Side-chain replacements in an antibody Fv against an Actinomycetes polyketide cyclase family protein

The starting design is an antibody Fv modelled against loops and strands of its target, an Actinomycetes protein of the polyketide cyclase / dehydrase and lipid transport family.

Target sequence: MLDLRCELDDAGVNAATSVRTLNGDGIVAWADSLAESFYGWDGLRSWQSLDHDLRIDATHDGRGHVSLRFAIRGPRGYEPEAWEASVVVTLDSGEDMRRLVAELTELVS

Starting design: VH: QITLKESGPTLVKPTQTLTLTCTFSGFSLSTDGVYISWIRQPPGKALEWLALIRGNDIKENNPSLKSRLTVTKDTSKNQVVLTMTNMDPVDTATYYCARAIGSLILDYWGQGTLVTVSS VL: DIQMTQSPSSLSTSVGDRVTITCRASQGISNYLAWYQQKPGKAPKLLIYEASKLESGVASRFSGSGSGTDFTFTISSLQPEDVATYFCQQYYDYPATFGQGTKLEIK

Folding the sequences together gives this model.
Amino acid sequence: MLDLRCELDDAGVNAATSVRTLNGDGIVAWADSLAESFYGWDGLRSWQSLDHDLRIDATHDGRGHVSLRFAIRGPRGYEPEAWEASVVVTLDSGEDMRRLVAELTELVS
Amino acid sequence: QITLKESGPTLVKPTQTLTLTCTFSGFSLSTDGVYISWIRQPPGKALEWLALIRGNDIKENNPSLKSRLTVTKDTSKNQVVLTMTNMDPVDTATYYCARAIGSLILDYWGQGTLVTVSS
Amino acid sequence: DIQMTQSPSSLSTSVGDRVTITCRASQGISNYLAWYQQKPGKAPKLLIYEASKLESGVASRFSGSGSGTDFTFTISSLQPEDVATYFCQQYYDYPATFGQGTKLEIK
């Protein structure tokens, strides 16, 4: 198991949870697939951690921007009664996405 | 209605390779956070976790058996396949596939299939 | 791997009696513990997860408690249909591991 801490801090939202993963739950390969799709994709691409503590939903505007919705749940993400909080960040589809992949690679190593 | 069913040979000779198929319905591996696990139970002994697979190609084998186990999926057929090499009489057990949804809790199980390894 | 030790290995008691089964982990597992019921010739059925939470459709006479290394499973009033083997499972770390089971019989 690899446990991560995820914190959301945006305009009146401050939430944190512990994210249990099975060796990162393939987040690096998933993020790399987004970065490799530089020119875009249709619809929603999603990733979720083992216990549903963290979900990332990705969309591409076809104009060089990737929107990532980070949603965390706690204290046990798989419970129906778990609280949820989310924020959206927008990244450049090129350099920012490549940096994200590099940072995630370092995090799960 | 969620169901799982194991299929494959019931008798295998030592050194042979076992291939078991789990066919399931009522859910899809394309649903995030859903795993199919393989578990075995030797007669009169504790259950042993063998392997798991998720729709986004996360796979893990029990470290004690990892070189012998391969798990693959066919999402379009709602199937997961377990392959176990170099079978030995100590591998005689009932083999189950089961669904896990979050945290490796096994909420739905197949009926199981007894595999006997004997000369 | 995390070792799970159950006690007792078997138990014979009467209908209506309170049944207590224990499970001990070789290291702290927080509350990442499940209990299963397995009747002869059948697959295990999930009863309890997170040490104390009942799975949907499970009778209220079943309960669980504990955290860390020591866990308890209780049947408040034994019924004839509760004759089975009961297993604990840790899911704190991979591989998930199971107790050796407790066979419950009626006198």

Binder residues carry H: or L: for the heavy or light chain and are numbered sequentially along each, not by an antibody scheme. Target residues have no prefix. Every structure and outcome here comes from computation, and none from an assay.

In the heavy chain, H:Y35 rests against L50, H:L52 and H:E60 against L22, and H:I58 against D25, while H:S103 hydrogen-bonds to D51. In the light chain, L:N31 and L:Y32 hydrogen-bond to R76, and the backbones of L:Y91 and L:Y92 hold R20. Salt bridges join L:E50 to R76, L:K53 to E79 and H:D32 to R55. Each trial is compared with the parent sequence, meaning the best design up to that point.

Problem: Is the L:N31M+L:Y32A variant worth pursuing for binding?

Solution: No, it is predicted to bind far worse. In the parent sequence both CDR-L1 residues hydrogen-bond to R76, and the tyrosine also lies against R20 and R76. Methionine and alanine lack those polar groups and the ring. The variant cannot be placed reliably on the target, and neither replacement can be blamed alone.

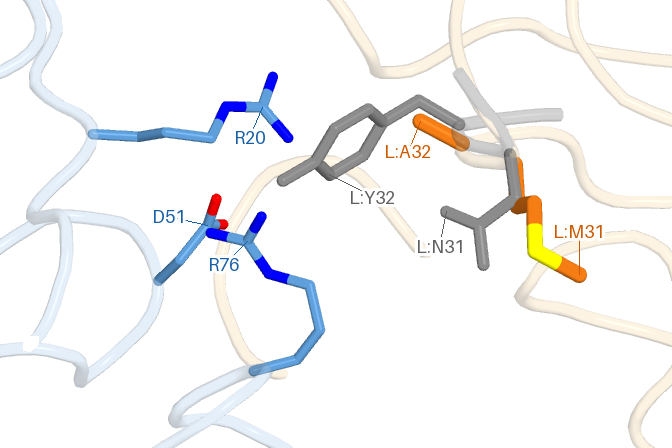
L:N31M+L:Y32A, with old side chains in gray, new ones in orange, and target residues R20, D51 and R76 in blue. In every panel, a dashed line is a polar contact in that particular model; the text goes by what most predictions agree on, which may be fewer bonds.

Problem: If the binder carried H:G102Q, would its binding get stronger?

Solution: No, predicted binding stays about the same. This CDR-H3 glycine only grazes L50, D51, H52 and Y78, whereas glutamine settles against Y78. The H:I101 backbone gains a hydrogen bond to H52, but H:S103 loses its backbone bond to D51 and H:I105 leaves Y78, so the changes may cancel.

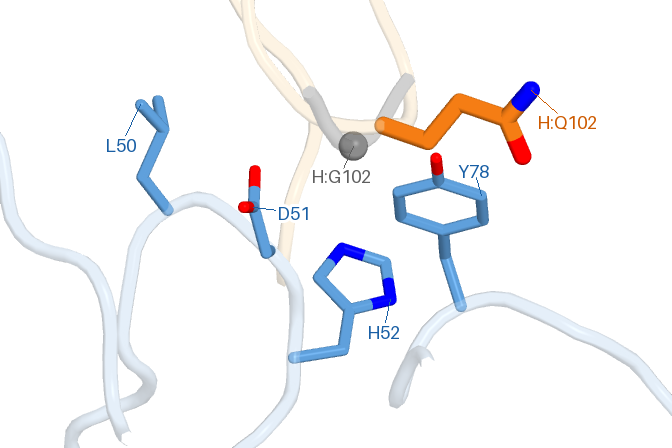
H:G102Q beside target residues L50, D51, H52 and Y78.

Problem: Does the binder bind the target better with H:Y35R+H:I58D?

Solution: No, the prediction is far worse. Originally H:Y35 in CDR-H1 covers L50 and H:I58 in CDR-H2 meets D25. A charge beside leucine or an acid beside aspartate could each be costly, but the pair yields no trustworthy complex to examine.

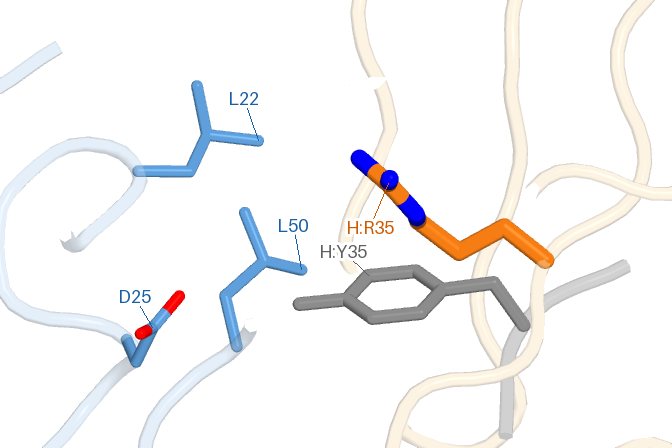
H:Y35R with target residues L22, D25 and L50.

Problem: Tell me whether L:Y92K affects how the binder binds the target.

Solution: It doesn't appear to in the prediction. This CDR-L3 position hydrogen-bonds to R20 through its backbone, which lysine also supplies. Elsewhere, H:I105 loses contact with Y78 at no evident cost.

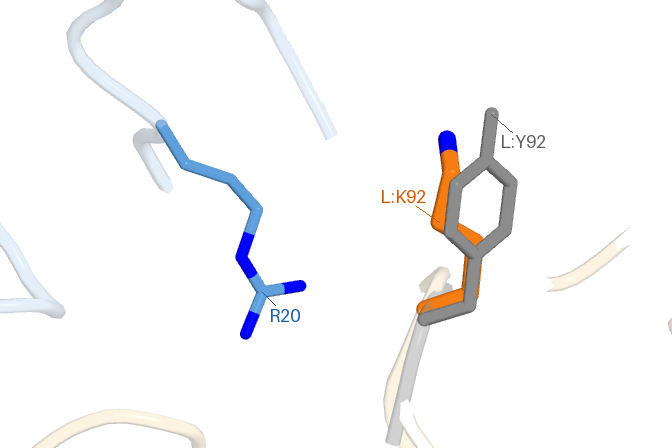
L:Y92K beside target residue R20.

Problem: Is H:S103R worth pursuing for binding?

Solution: No, it is expected to bind worse. Serine in CDR-H3 bonds to D51 through both backbone and side chain. Arginine trades these for a backbone bond to L50 and contact with Y78, which H:I105 loses. Despite its charge it forms no salt bridge with D51, perhaps because it is too long for the site.

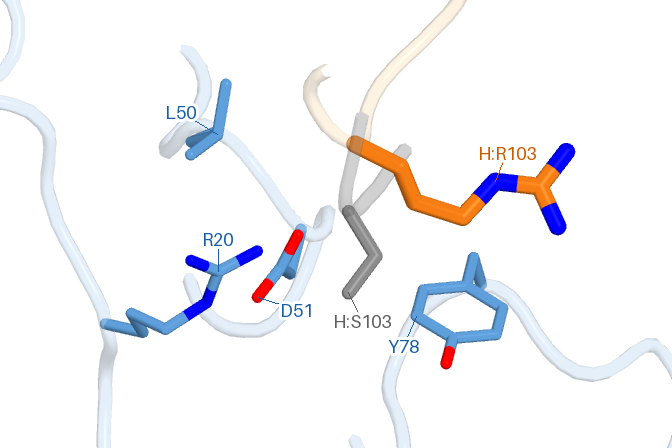
H:S103R among target residues R20, L50, D51 and Y78.

Problem: Would binding get stronger with H:S103W+L:Y91Q?

Solution: No, it is predicted to weaken instead. Tryptophan spreads over M1, R20, T21, L22 and D51 and bonds to the R20 backbone, keeping only the backbone bond to D51. In CDR-L3, L:Q91 loses the tyrosine's backbone bond to R20 and L:D93 lets go of M1. The bulky ring may crowd the light chain, though either replacement could be responsible.

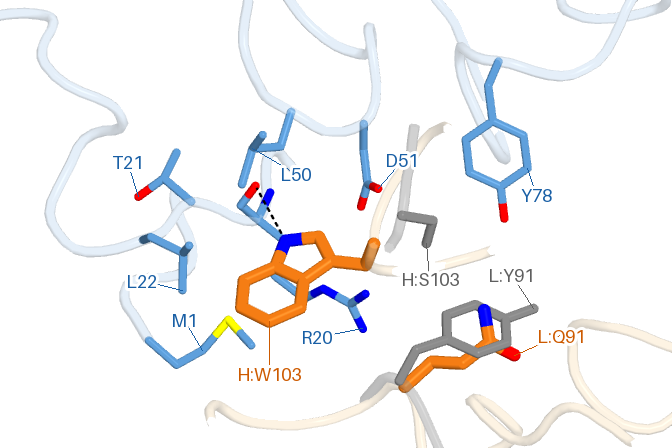
H:S103W+L:Y91Q with target residues including M1, R20, L22 and D51.

Problem: Does the binder bind better with H:A100I+H:G102H?

Solution: Yes, it is predicted to bind far better, and this variant becomes the parent sequence. In CDR-H3, isoleucine brushes L50 where alanine has no lasting contact, and histidine lies against Y78, which glycine hardly reaches. H:I101 gains a backbone bond to H52 and H:I58 reaches G26, while H:I105 leaves Y78. The larger side chains may fill space and steady the loop, but their contributions cannot be separated.

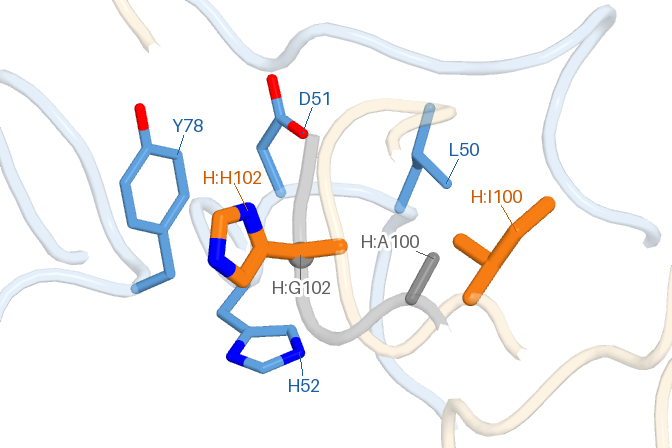
H:A100I+H:G102H beside target residues L50, D51, H52 and Y78.

Problem: Tell me whether L:D93M affects binding.

Solution: It doesn't seem to, as computed binding is about the same. The CDR-L3 aspartate hydrogen-bonds to the M1 backbone, while methionine merely skims M1 and R20. That bond, at the end of the target chain, probably contributes little.

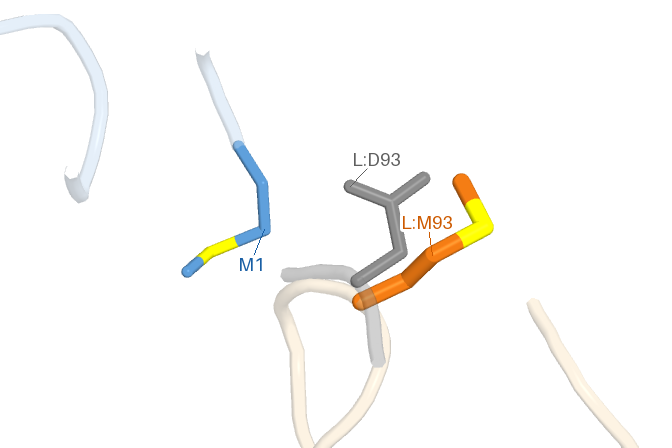
L:D93M next to target residue M1.

Problem: Is the H:S103G+L:D93E variant worth pursuing?

Solution: Not for binding, which is essentially unchanged in the prediction. Glycine loses serine's side-chain bond to D51, keeps the backbone bond and adds another to L50. Glutamate gives up the bond to M1. Contact between H:I58 and D25 also goes, as does the bond from L:E50 to Y78. The serine hydroxyl appears dispensable here.

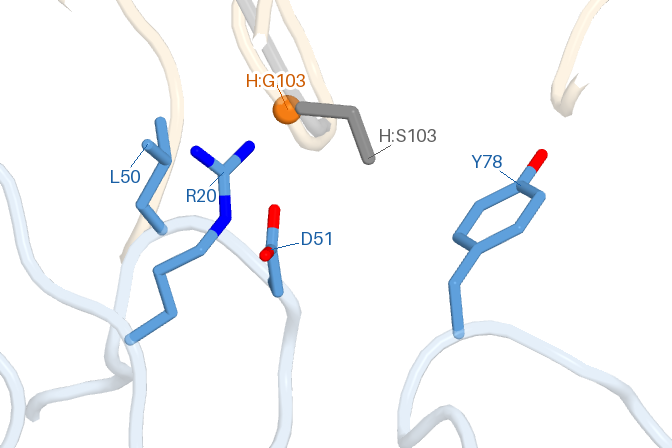
H:S103G among target residues R20, L50, D51 and Y78.

Problem: If the binder carried H:I58N, would its binding get stronger?

Solution: Yes, it is predicted to strengthen, and H:I58N joins the parent sequence. Asparagine lies against D25 and G26 just as isoleucine does. Nearby, H:R54 now touches D25 and bonds to its backbone, and H:Y35 reaches L22. A neutral amide may suit this polar target loop better than a branched hydrocarbon, letting CDR-H2 settle closer.

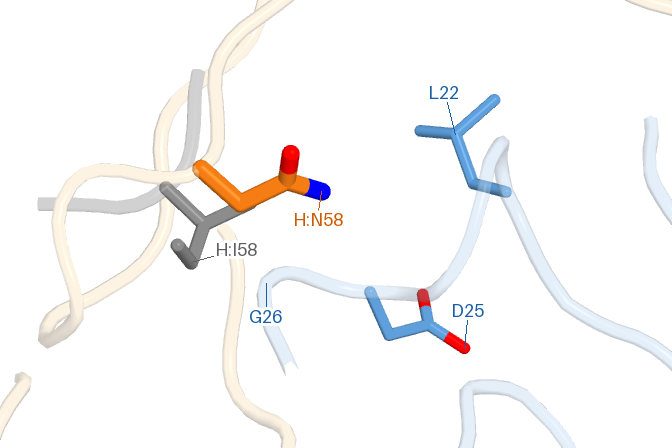
H:I58N with target residues L22, D25 and G26.

Problem: Does the binder bind better with H:I101Q?

Solution: No, modelled binding is about the same. Isoleucine and glutamine both bond to H52 through the CDR-H3 backbone, which suggests that the side chain matters little.

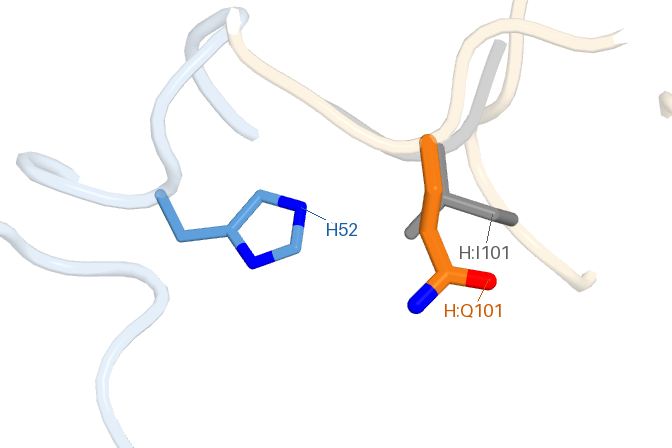
H:I101Q beside target residue H52.

Problem: Tell me whether H:I101T+H:S103K affects binding.

Solution: It seems to: predicted binding weakens. Threonine preserves the backbone bond to H52. Lysine keeps the backbone bond to D51 and leans on Y78, but lacks serine's side-chain bond. Together with the arginine and tryptophan variants, this suggests a size limit at H:103, although threonine is not tested alone.

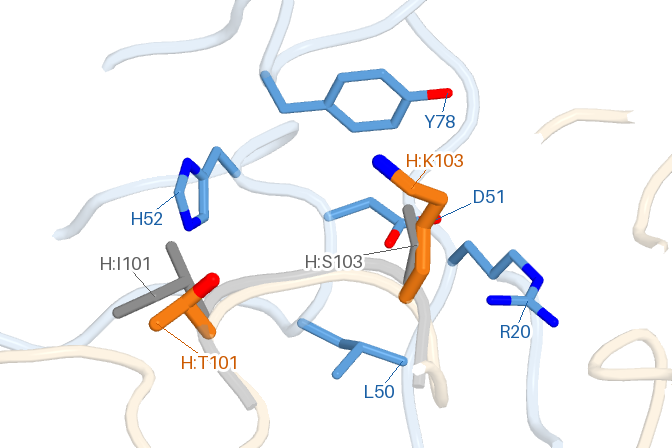
H:I101T+H:S103K with target residues including D51, H52 and Y78.

Problem: Is H:I101N+H:S103N worth pursuing?

Solution: Not for binding, which is predicted to stay about level. The backbone bonds to H52 and D51 both survive. H:N103 exchanges serine's side-chain bond to D51 for bonds to R20 and Y78, while L:N31 loses its bond to R76. A compact polar residue seems to be tolerated at H:103.

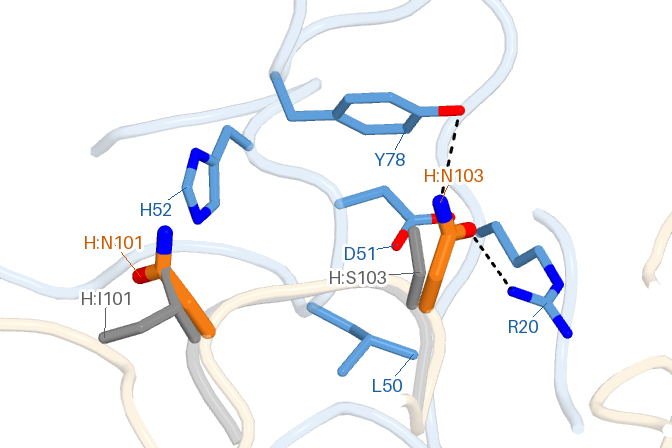
H:I101N+H:S103N with target residues including R20, D51, H52 and Y78.

Problem: If the binder carried H:R54N+L:N31D, would its binding get stronger?

Solution: Yes, stronger binding is predicted, and both replacements enter the parent sequence. In CDR-L1, aspartate turns a hydrogen bond with R76 into a salt bridge. In CDR-H2, asparagine keeps arginine's bond to the D25 backbone but drops the one to Q48, while H:N56 loses its own bond to D25 and meets W30. Charge pairing, a better fit of the shorter side chain, or both may explain the gain.

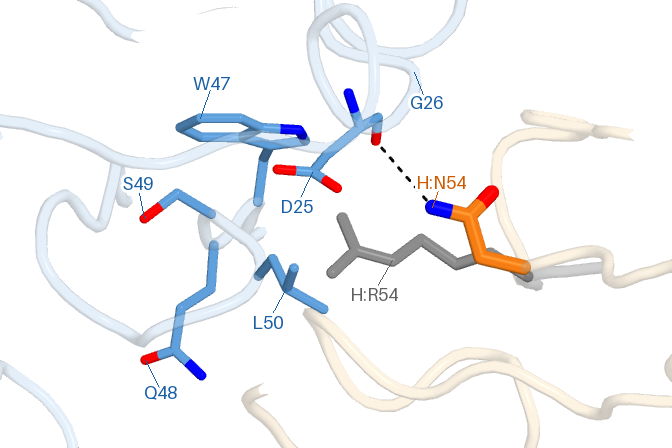
H:R54N with target residues including D25, G26 and Q48.

Problem: Does the binder bind the target better with H:N58V?

Solution: No, it is computed to bind worse. In this parent sequence, H:N58 touches D25 and G26 and also hydrogen-bonds to the L22 backbone. Valine retains only the D25 contact. H:Y35 also loses L22, H:N54 its bond to D25, and H:N56 its contact with G26. This supports the idea that the amide helps seat CDR-H2.

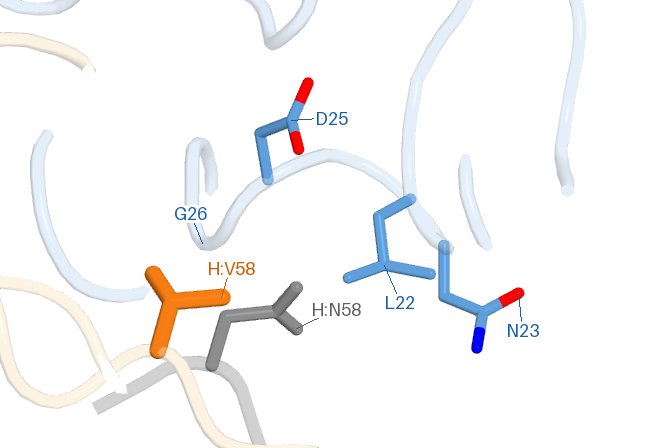
H:N58V beside target residues L22, N23, D25 and G26.

The best design overall carries H:R54N+H:I58N+H:A100I+H:G102H+L:N31D. It has a confidently modelled interface and is predicted to bind far better than the starting design.

Final design: VH: QITLKESGPTLVKPTQTLTLTCTFSGFSLSTDGVYISWIRQPPGKALEWLALINGNDNKENNPSLKSRLTVTKDTSKNQVVLTMTNMDPVDTATYYCARIIHSLILDYWGQGTLVTVSS VL: DIQMTQSPSSLSTSVGDRVTITCRASQGISDYLAWYQQKPGKAPKLLIYEASKLESGVASRFSGSGSGTDFTFTISSLQPEDVATYFCQQYYDYPATFGQGTKLEIK

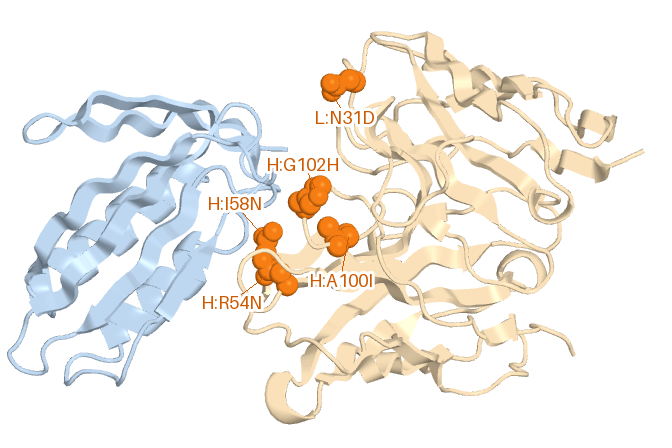
The whole final complex, with the target in pale blue, the binder in pale orange and side chains that differ from the start as orange spheres.

Against this target, the predictions favor a CDR-H3 that pairs H:I100 with H:H102, placing a ring against H52 and Y78, while the backbones of H:101 and H:103 bond to H52 and D51. They favor a small residue at H:103, such as serine, glycine or asparagine. Along the target loop from L22 to G26, they favor short neutral amides in CDR-H2, most clearly at H:58 and possibly at H:54, with H:Y35 covering L22 and L50. In the light chain, the favored arrangement sets the acids L:D31 and L:E50 against R76, L:K53 against E79 and the L:Y32 ring against R20.

The replacements tried at H:101, L:92 and L:93 offer no predicted gain. The predictions argue against long or bulky residues at H:103, branched hydrophobic ones at H:58, putting charges at H:35 and H:58 together, and stripping the polar groups and ring from L:31 and L:32 together.